# Mutating a nanobody against the toxin RelE

The target is the addiction module toxin RelE: MSYKLVISESVRKQLKKMDKHVGLMLAKDMKKRLDGLTNPRQLGKALTGKFKGLWRYRVGTYRIICDIQDDKLIILAIEIGHRKEIYK

The starting nanobody (VHH), numbered sequentially rather than by an antibody scheme: EVQLVESGGGVVQPGRSLRLSCAASGFTLSDYFMHWVRQAPGKGLEWIGNIFLSGRTNYNPSLKSLVTISRDDSTNTLYLQMNSLRAEDTAIYYCARLSFTSKGWGLGDYWGKGTLVTVSS

The predicted pose of the binder on its target:
Amino acid sequence: MSYKLVISESVRKQLKKMDKHVGLMLAKDMKKRLDGLTNPRQLGKALTGKFKGLWRYRVGTYRIICDIQDDKLIILAIEIGHRKEIYK
Amino acid sequence: EVQLVESGGGVVQPGRSLRLSCAASGFTLSDYFMHWVRQAPGKGLEWIGNIFLSGRTNYNPSLKSLVTISRDDSTNTLYLQMNSLRAEDTAIYYCARLSFTSKGWGLGDYWGKGTLVTVSS
């Protein structure tokens, strides 16, 4: 079974606010890294505390915060941030 | 413009229940990870719980038997149900859209003005 990467509205807006080339490349890299994973928790790291239940992946210099929904077989990307600014 | 407006606070007797509302405008609640947070007089912020984009919830373990978070997507409203209220539950209650980073490209933290709940014997 494989998981499908789904982009939330908030992430879609973030990508559109980036430099056009950077945003397109990040979207492609996110898809290449995350779409179709059979074991999505084998990559990245679980978040803790008040963000418990969410997962974080590294894509280039960015970190992608995701909600892994096992019942729907999706990885829902909910926020992008630069790796130095998404949780230290 | 993103706005969060809490309501439903007031003075209640110990042991009673109260439901708080948070009306959101300028964004769709189901697109964001939303939180309830409270601040008792003279104390720091205490996280109550959150609701995922999917509708799943997660709670502060010390409060989970006393609170329920829900969302009505048709009215874009977030709720906090509180049961068996005690004097220590006296606080200002906030709904919040919190970013995982302070510089999340227009996704910064958004707080309501809060609604006061006073539990008085």

All structures and binding outcomes here are computed, and none has been measured.

## Design 1: Y32→W and R56→A

Combining Y32→W in CDR1 with R56→A in CDR2 is predicted to be damaging relative to the starting nanobody. One mutation enlarges an aromatic ring and the other removes a long, positive side chain. Neither nanobody can be placed reliably on RelE, so contacts offer no explanation. The start remains the incumbent, the best design so far and the base for the next mutations.

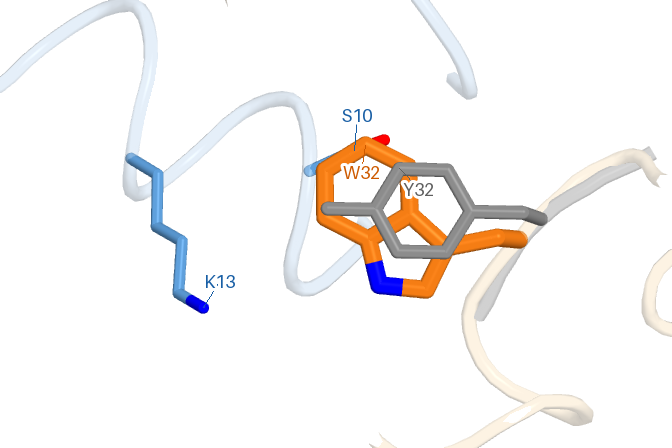
Y32→W near target S10 and K13, with the old side chain in gray, the new one in orange and target residues in blue. Only one of the repeated predictions is pictured each time, with dashes for its possible hydrogen bonds; the discussion ignores those that don't recur across predictions.

## Design 2: S99→V

With S99→V in CDR3, predicted affinity falls. A small hydroxyl side chain becomes a branched hydrocarbon that cannot hydrogen bond. The binding mode is uncertain both before and after, so the loss cannot be traced to a particular interaction. S99 stays.

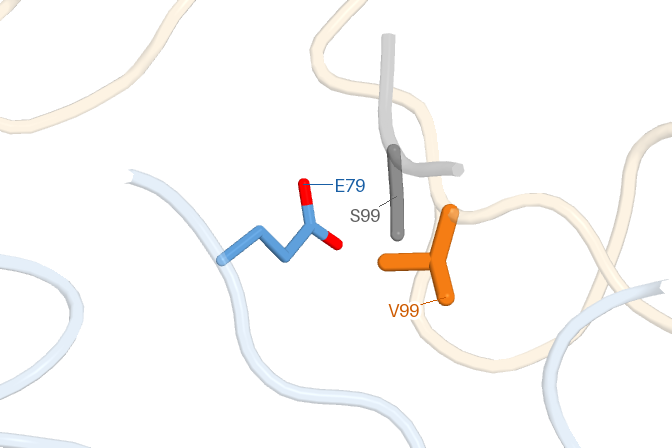
S99→V, shown with target E79.

## Design 3: D31→R and N50→E

The nanobody carrying D31→R in CDR1 and N50→E in CDR2 is expected to be a weaker binder than the incumbent. The pair reverses one charge and introduces another. There is still no dependable model of the complex, and either mutation could be responsible. Both are dropped.

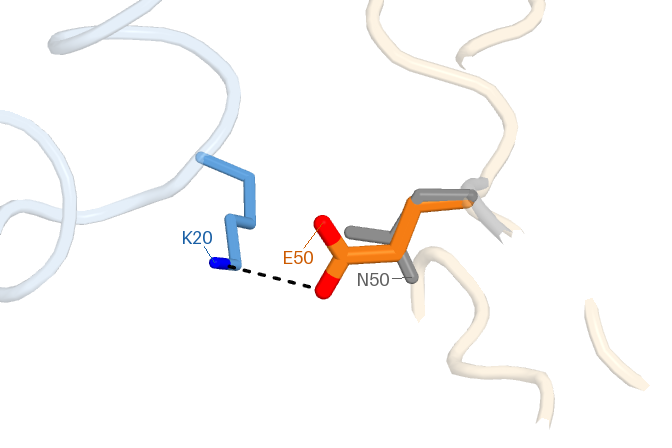
N50→E near target K20, with the old binder laid onto the new pose.

## Design 4: F100→V

F100→V in CDR3 is predicted to be highly advantageous, and this design becomes the incumbent. The nanobody now adopts a well-defined pose. Its V100 side chain rests against target F51 and I65, while its backbone hydrogen bonds to target E79 and to the main chain of target K88.

There are no trustworthy F100 contacts to compare, but size is a plausible explanation. A compact valine may fit this hydrophobic surface while letting the loop approach closely enough for backbone hydrogen bonds, where a phenyl ring could hold it away.

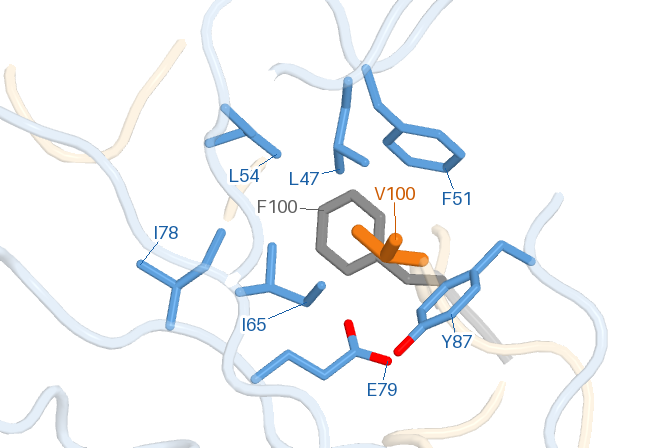
F100→V among target L47, F51, L54, I65, I78, E79 and Y87.

## Design 5: R56→Y and K103→H

When R56→Y in CDR2 is paired with K103→H in CDR3, predicted affinity falls sharply. In the incumbent, binder R56 forms a salt bridge with target D67, and the backbone of binder K103 hydrogen bonds to target E85. The variant no longer has a reliable pose.

Tyrosine cannot replace arginine's charge, which makes the salt bridge a natural suspect. Histidine also gives up most of lysine's charge, though, and the two effects are not separated. Neither mutation is kept.

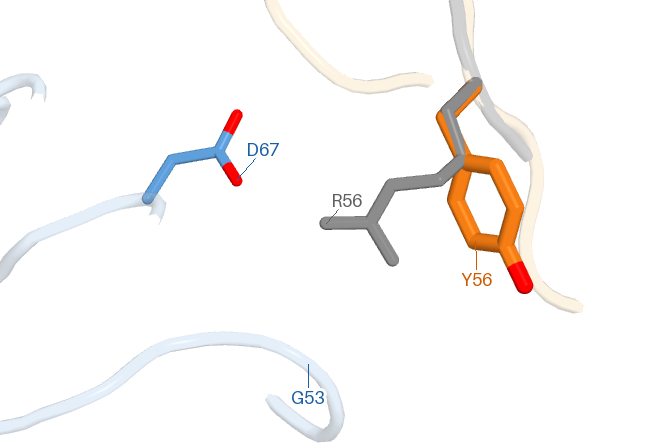
R56→Y beside target G53 and D67, with the variant laid onto the earlier design's pose.

## Design 6: S102→W

S102→W in CDR3 is expected to give a weaker binder. Binder S102 makes two hydrogen bonds to the backbone of target I86 and lies against target K88. Tryptophan trades these for contact with target Y87, while neighboring binder T101 loses its own contact with that tyrosine. The bulky, rigid indole may disturb how this stretch of the loop sits. The incumbent keeps serine.

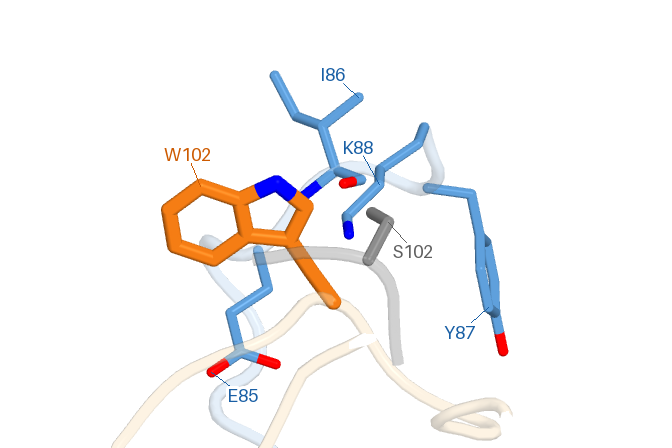
S102→W alongside target E85, I86, Y87 and K88.

## Design 7: R56→F and S99→Q

Together, R56→F in CDR2 and S99→Q in CDR3 are predicted to be severely damaging, and both are discarded. The complex again becomes too uncertain to read. Phenylalanine cannot form the salt bridge to target D67. Glutamine lengthens a residue that, as serine, hydrogen bonds to target E79 through its side chain and to target K88 through its backbone. Lost charge pairing, crowding in CDR3 or both could account for the result.

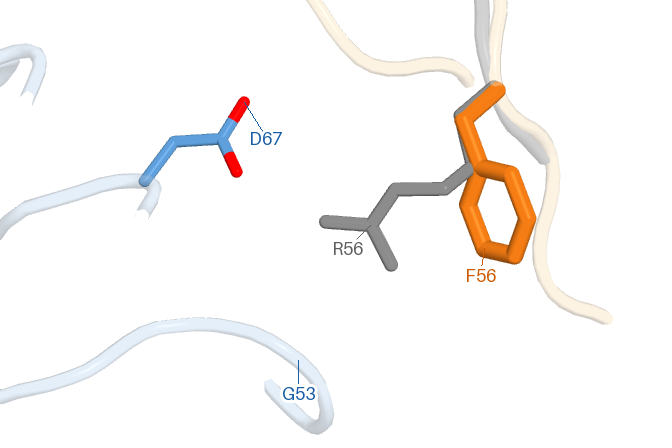
R56→F beside target G53 and D67, with the variant superimposed on the earlier design's pose.

## Design 8: F33→I and K103→R

With F33→I in CDR1 and K103→R in CDR3, predicted affinity rises substantially, so both join V100 in the new incumbent. Binder F33 touches target F51 and L54, whereas isoleucine sits against target F51 and I78. Binder R103 only grazes target E85 and K88, without the backbone hydrogen bond that K103 makes to E85.

The surrounding interface shifts too. Binder F52 reaches target F51, binder N58 bonds to the backbone of target K50, and binder S102 bonds to target E85. Meanwhile, binder H35 leaves target K50 and binder S99 loses its bond to target E79. A smaller hydrophobe at position 33 may let the loops settle better, but this paired change cannot assign it the credit.

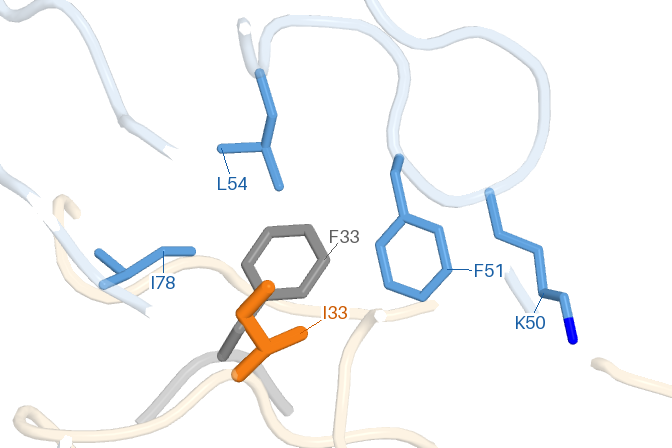
F33→I with target K50, F51, L54 and I78.

## Design 9: L53→D and G104→K

L53→D in CDR2 plus G104→K in CDR3 is expected to make a much weaker binder, leaving the incumbent in place. Binder L53 covers the hydrophobic target residues L76 and I78. Aspartate gives up that packing and brings a negative charge close to target D67, a likely source of repulsion.

Binder G104 brushes target Q14, E79 and I80, while lysine only skims target E85. Position 53 offers the clearer chemical explanation, although losing glycine's flexibility could also contribute.

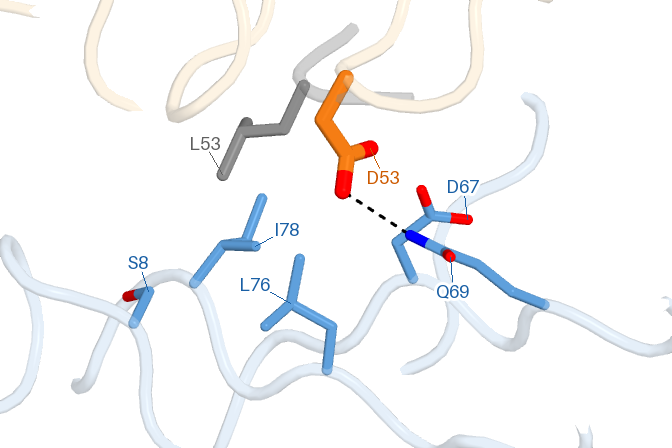
L53→D near target S8, D67, Q69, L76 and I78.

## Design 10: T101→F and L107→N

The CDR3 pair T101→F and L107→N is predicted to be advantageous, and both mutations are carried forward. Binder T101 hydrogen bonds to target E79 through side chain and backbone, and touches target E85 and Y87. Phenylalanine gives up those bonds but spreads across target R63, I65, E79, I80, G81, E85 and Y87. Even charged residues have hydrocarbon segments that a ring can lie against.

Binder N107 keeps leucine's contact with target E79 and adds a backbone hydrogen bond to it, while letting go of target S10 and Q14. Elsewhere, binder I33 and F52 leave target F51 and pick up target L54 and D67, respectively. Binder L98 meets target K50, and binder N58 loses its bond there. Broader packing at 101 may outweigh the lost bonds, though N107 could share the credit.

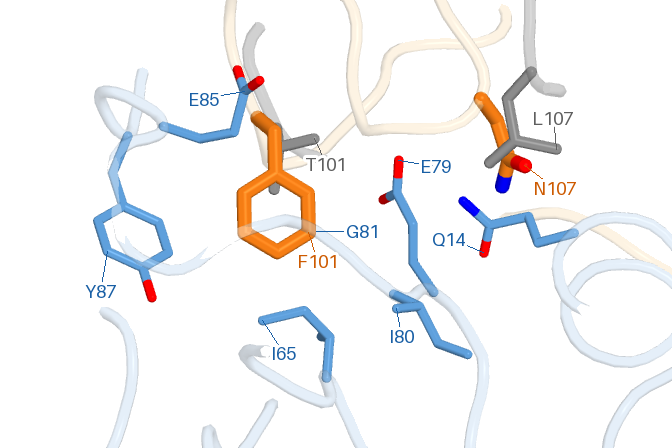
T101→F and L107→N with target Q14, I65, E79, I80, G81, E85 and Y87.

## Design 11: R103→K

The CDR3 reversion R103→K is predicted to be tolerated, with essentially no change from the incumbent. Neither side chain holds a lasting contact with RelE, and the loss of a hydrogen bond between binder W105 and target E85 has little apparent cost. This suggests that F33→I drives the gain in design 8, although the loop has since changed. The incumbent retains R103.

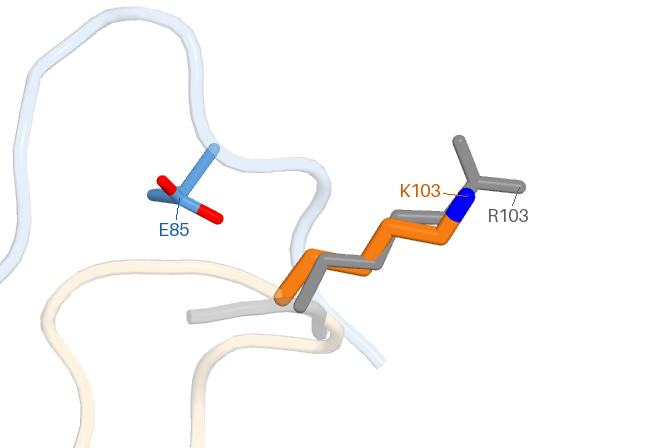
R103→K, shown with target E85.

## Design 12: V100→I and F101→S

After V100→I and F101→S in CDR3, predicted affinity falls. Isoleucine preserves both backbone hydrogen bonds of V100 and much of its packing, exchanging target L47 for I78 and E79. Serine hydrogen bonds to target E79 and E85 but covers little of the surface that the ring does.

The likelier cause is lost packing at 101, which the new polar bonds seem unable to repay. A cost from the larger residue at 100 remains possible, and neither mutation is adopted.

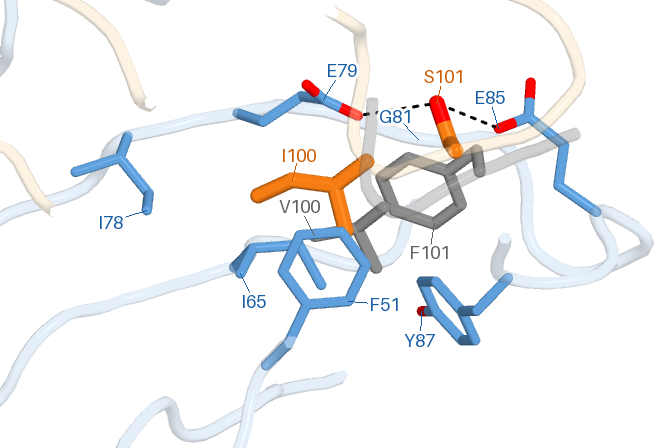
V100→I and F101→S among target F51, I65, I78, E79, G81, E85 and Y87.

## Design 13: S102→R

S102→R in CDR3 leaves predicted affinity about level, so serine stays. Arginine loses both hydrogen bonds to target I86. It bonds instead to the backbone of target K88 and lies along that residue, despite their like charges. Binder I33 and F52 return to target F51, and binder N58 bonds to the backbone of target K52. The I86 bonds therefore look replaceable when other contacts compensate.

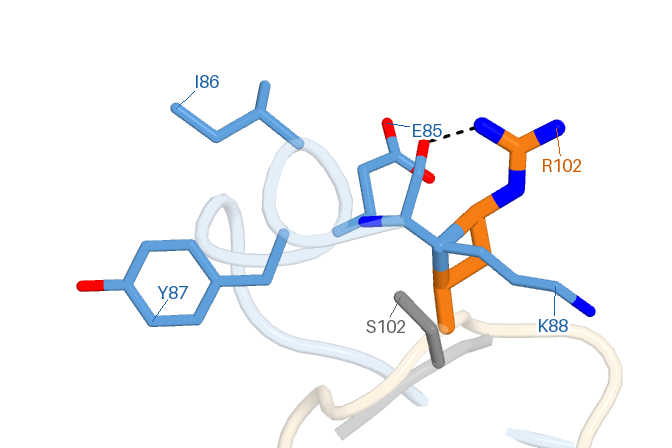
S102→R alongside target E85, I86, Y87 and K88.

## Design 14: D109→Q

D109→Q in CDR3 is predicted to be tolerated but brings no gain, and the incumbent stands. Binder D109 forms a salt bridge with target K88, whereas glutamine makes no persistent contact. The ion pair may be worth little because water competes for both charges. Alternatively, shifts at binder I33, F52 and N58, like those in design 13, may offset its loss.

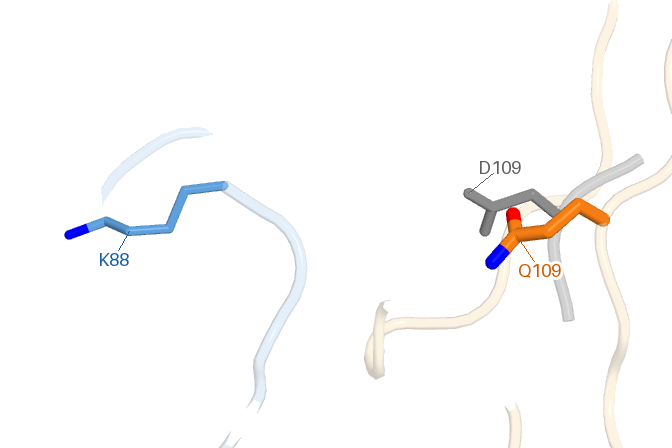
D109→Q near target K88.

## Design 15: F101→R

On its own, F101→R in CDR3 is predicted to be strongly damaging. Of the broad target surface under the phenyl ring, arginine touches only G81. Binder V100 also loses target L47, and binder W105 stops packing against target E85.

This single mutation shows that position 101 matters to the prediction. Despite the nearby target glutamates, a flexible positive side chain appears to be a poor substitute for a ring that covers the site. F101 is retained.

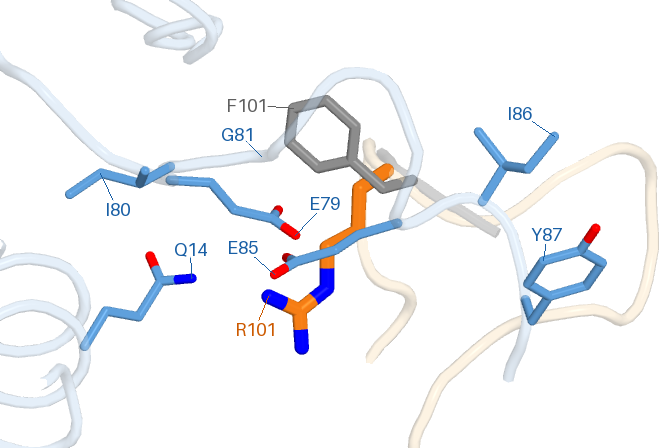
F101→R with target Q14, E79, I80, G81, E85, I86 and Y87.

## Design 16: D31→M

The CDR1 variant D31→M is expected to be a weaker binder and is set aside. Both side chains touch target E9, and removing an acid next to a glutamate might seem helpful, so the local contacts do not explain the result. Binder W105 loses its hydrogen bond and packing with target E85 and meets target M18, which hints at an indirect effect.

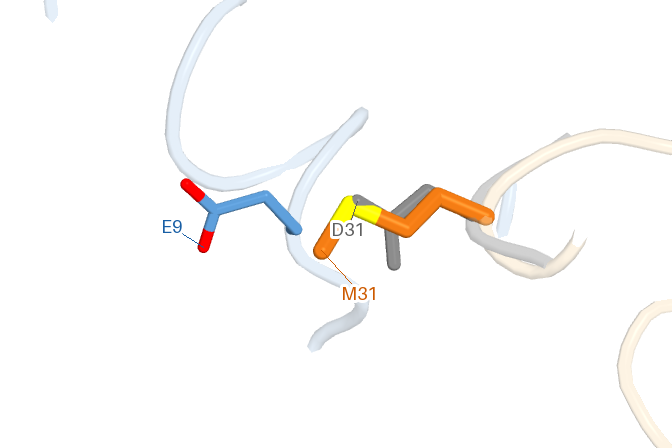
D31→M beside target E9.

## Design 17: F101→V and S102→K

With F101→V and S102→K in CDR3, predicted affinity falls, and the incumbent is unchanged. Valine makes a backbone hydrogen bond to target E79, but its packing extends only to target E79 and G81. Lysine gives up serine's contacts with target I86 and K88 and finds no stable replacement. Reduced coverage at 101 fits the earlier variants, although the uncompensated loss at 102 may matter as well.

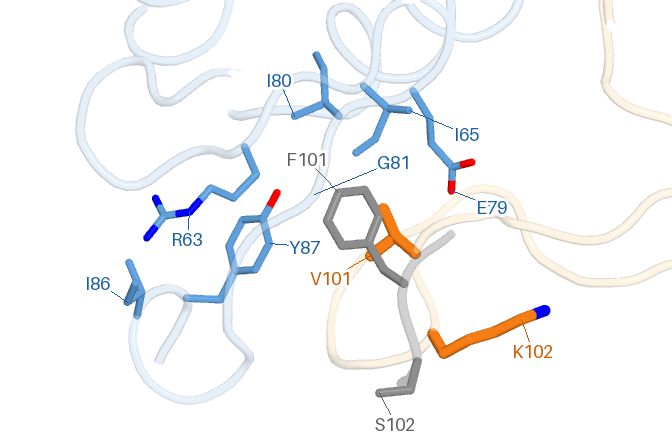
F101→V and S102→K among target R63, I65, E79, I80, G81, I86 and Y87.

## The final design and what RelE wants from a binder

Design 10 is the best overall. It carries F33→I, F100→V, T101→F, K103→R and L107→N, has a confidently modelled interface, and is expected to be a much stronger binder than the start.

Its sequence: EVQLVESGGGVVQPGRSLRLSCAASGFTLSDYIMHWVRQAPGKGLEWIGNIFLSGRTNYNPSLKSLVTISRDDSTNTLYLQMNSLRAEDTAIYYCARLSVFSRGWGNGDYWGKGTLVTVSS

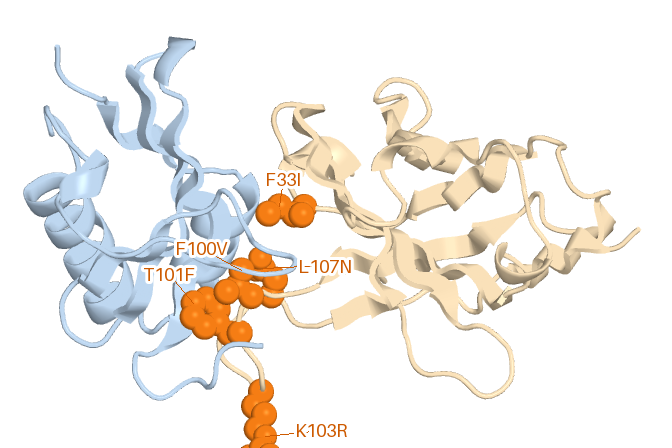
The final complex, with RelE in pale blue, the nanobody in pale orange and side chains that differ from the start as orange spheres.

The predictions favor a CDR3 with a compact hydrophobe at 100 and an aromatic ring at 101. Binder V100 fits against target L47, F51, I65 and Y87, while binder F101 covers the adjoining surface around target E79 to G81. Hydrogen bonds surround this core: binder S99, V100 and N107 engage target E79, and binder W105 engages target E85.

In the other loops, the predictions favor aliphatic side chains at 33 and 53, facing target L54, L76 and I78, and arginine at 56 opposite target D67. These preferences are less certain because they come from paired mutations. There is more latitude at binder 102 (serine or arginine), 103 (lysine or arginine) and 109 (aspartate or glutamine).

The single mutations argue against phenylalanine at 100, arginine at 101, tryptophan at 102, methionine at 31 and, in the starting background, valine at 99. The paired ones suggest avoiding a small side chain at 101, an acid at 53 and any loss of the positive charge at 56.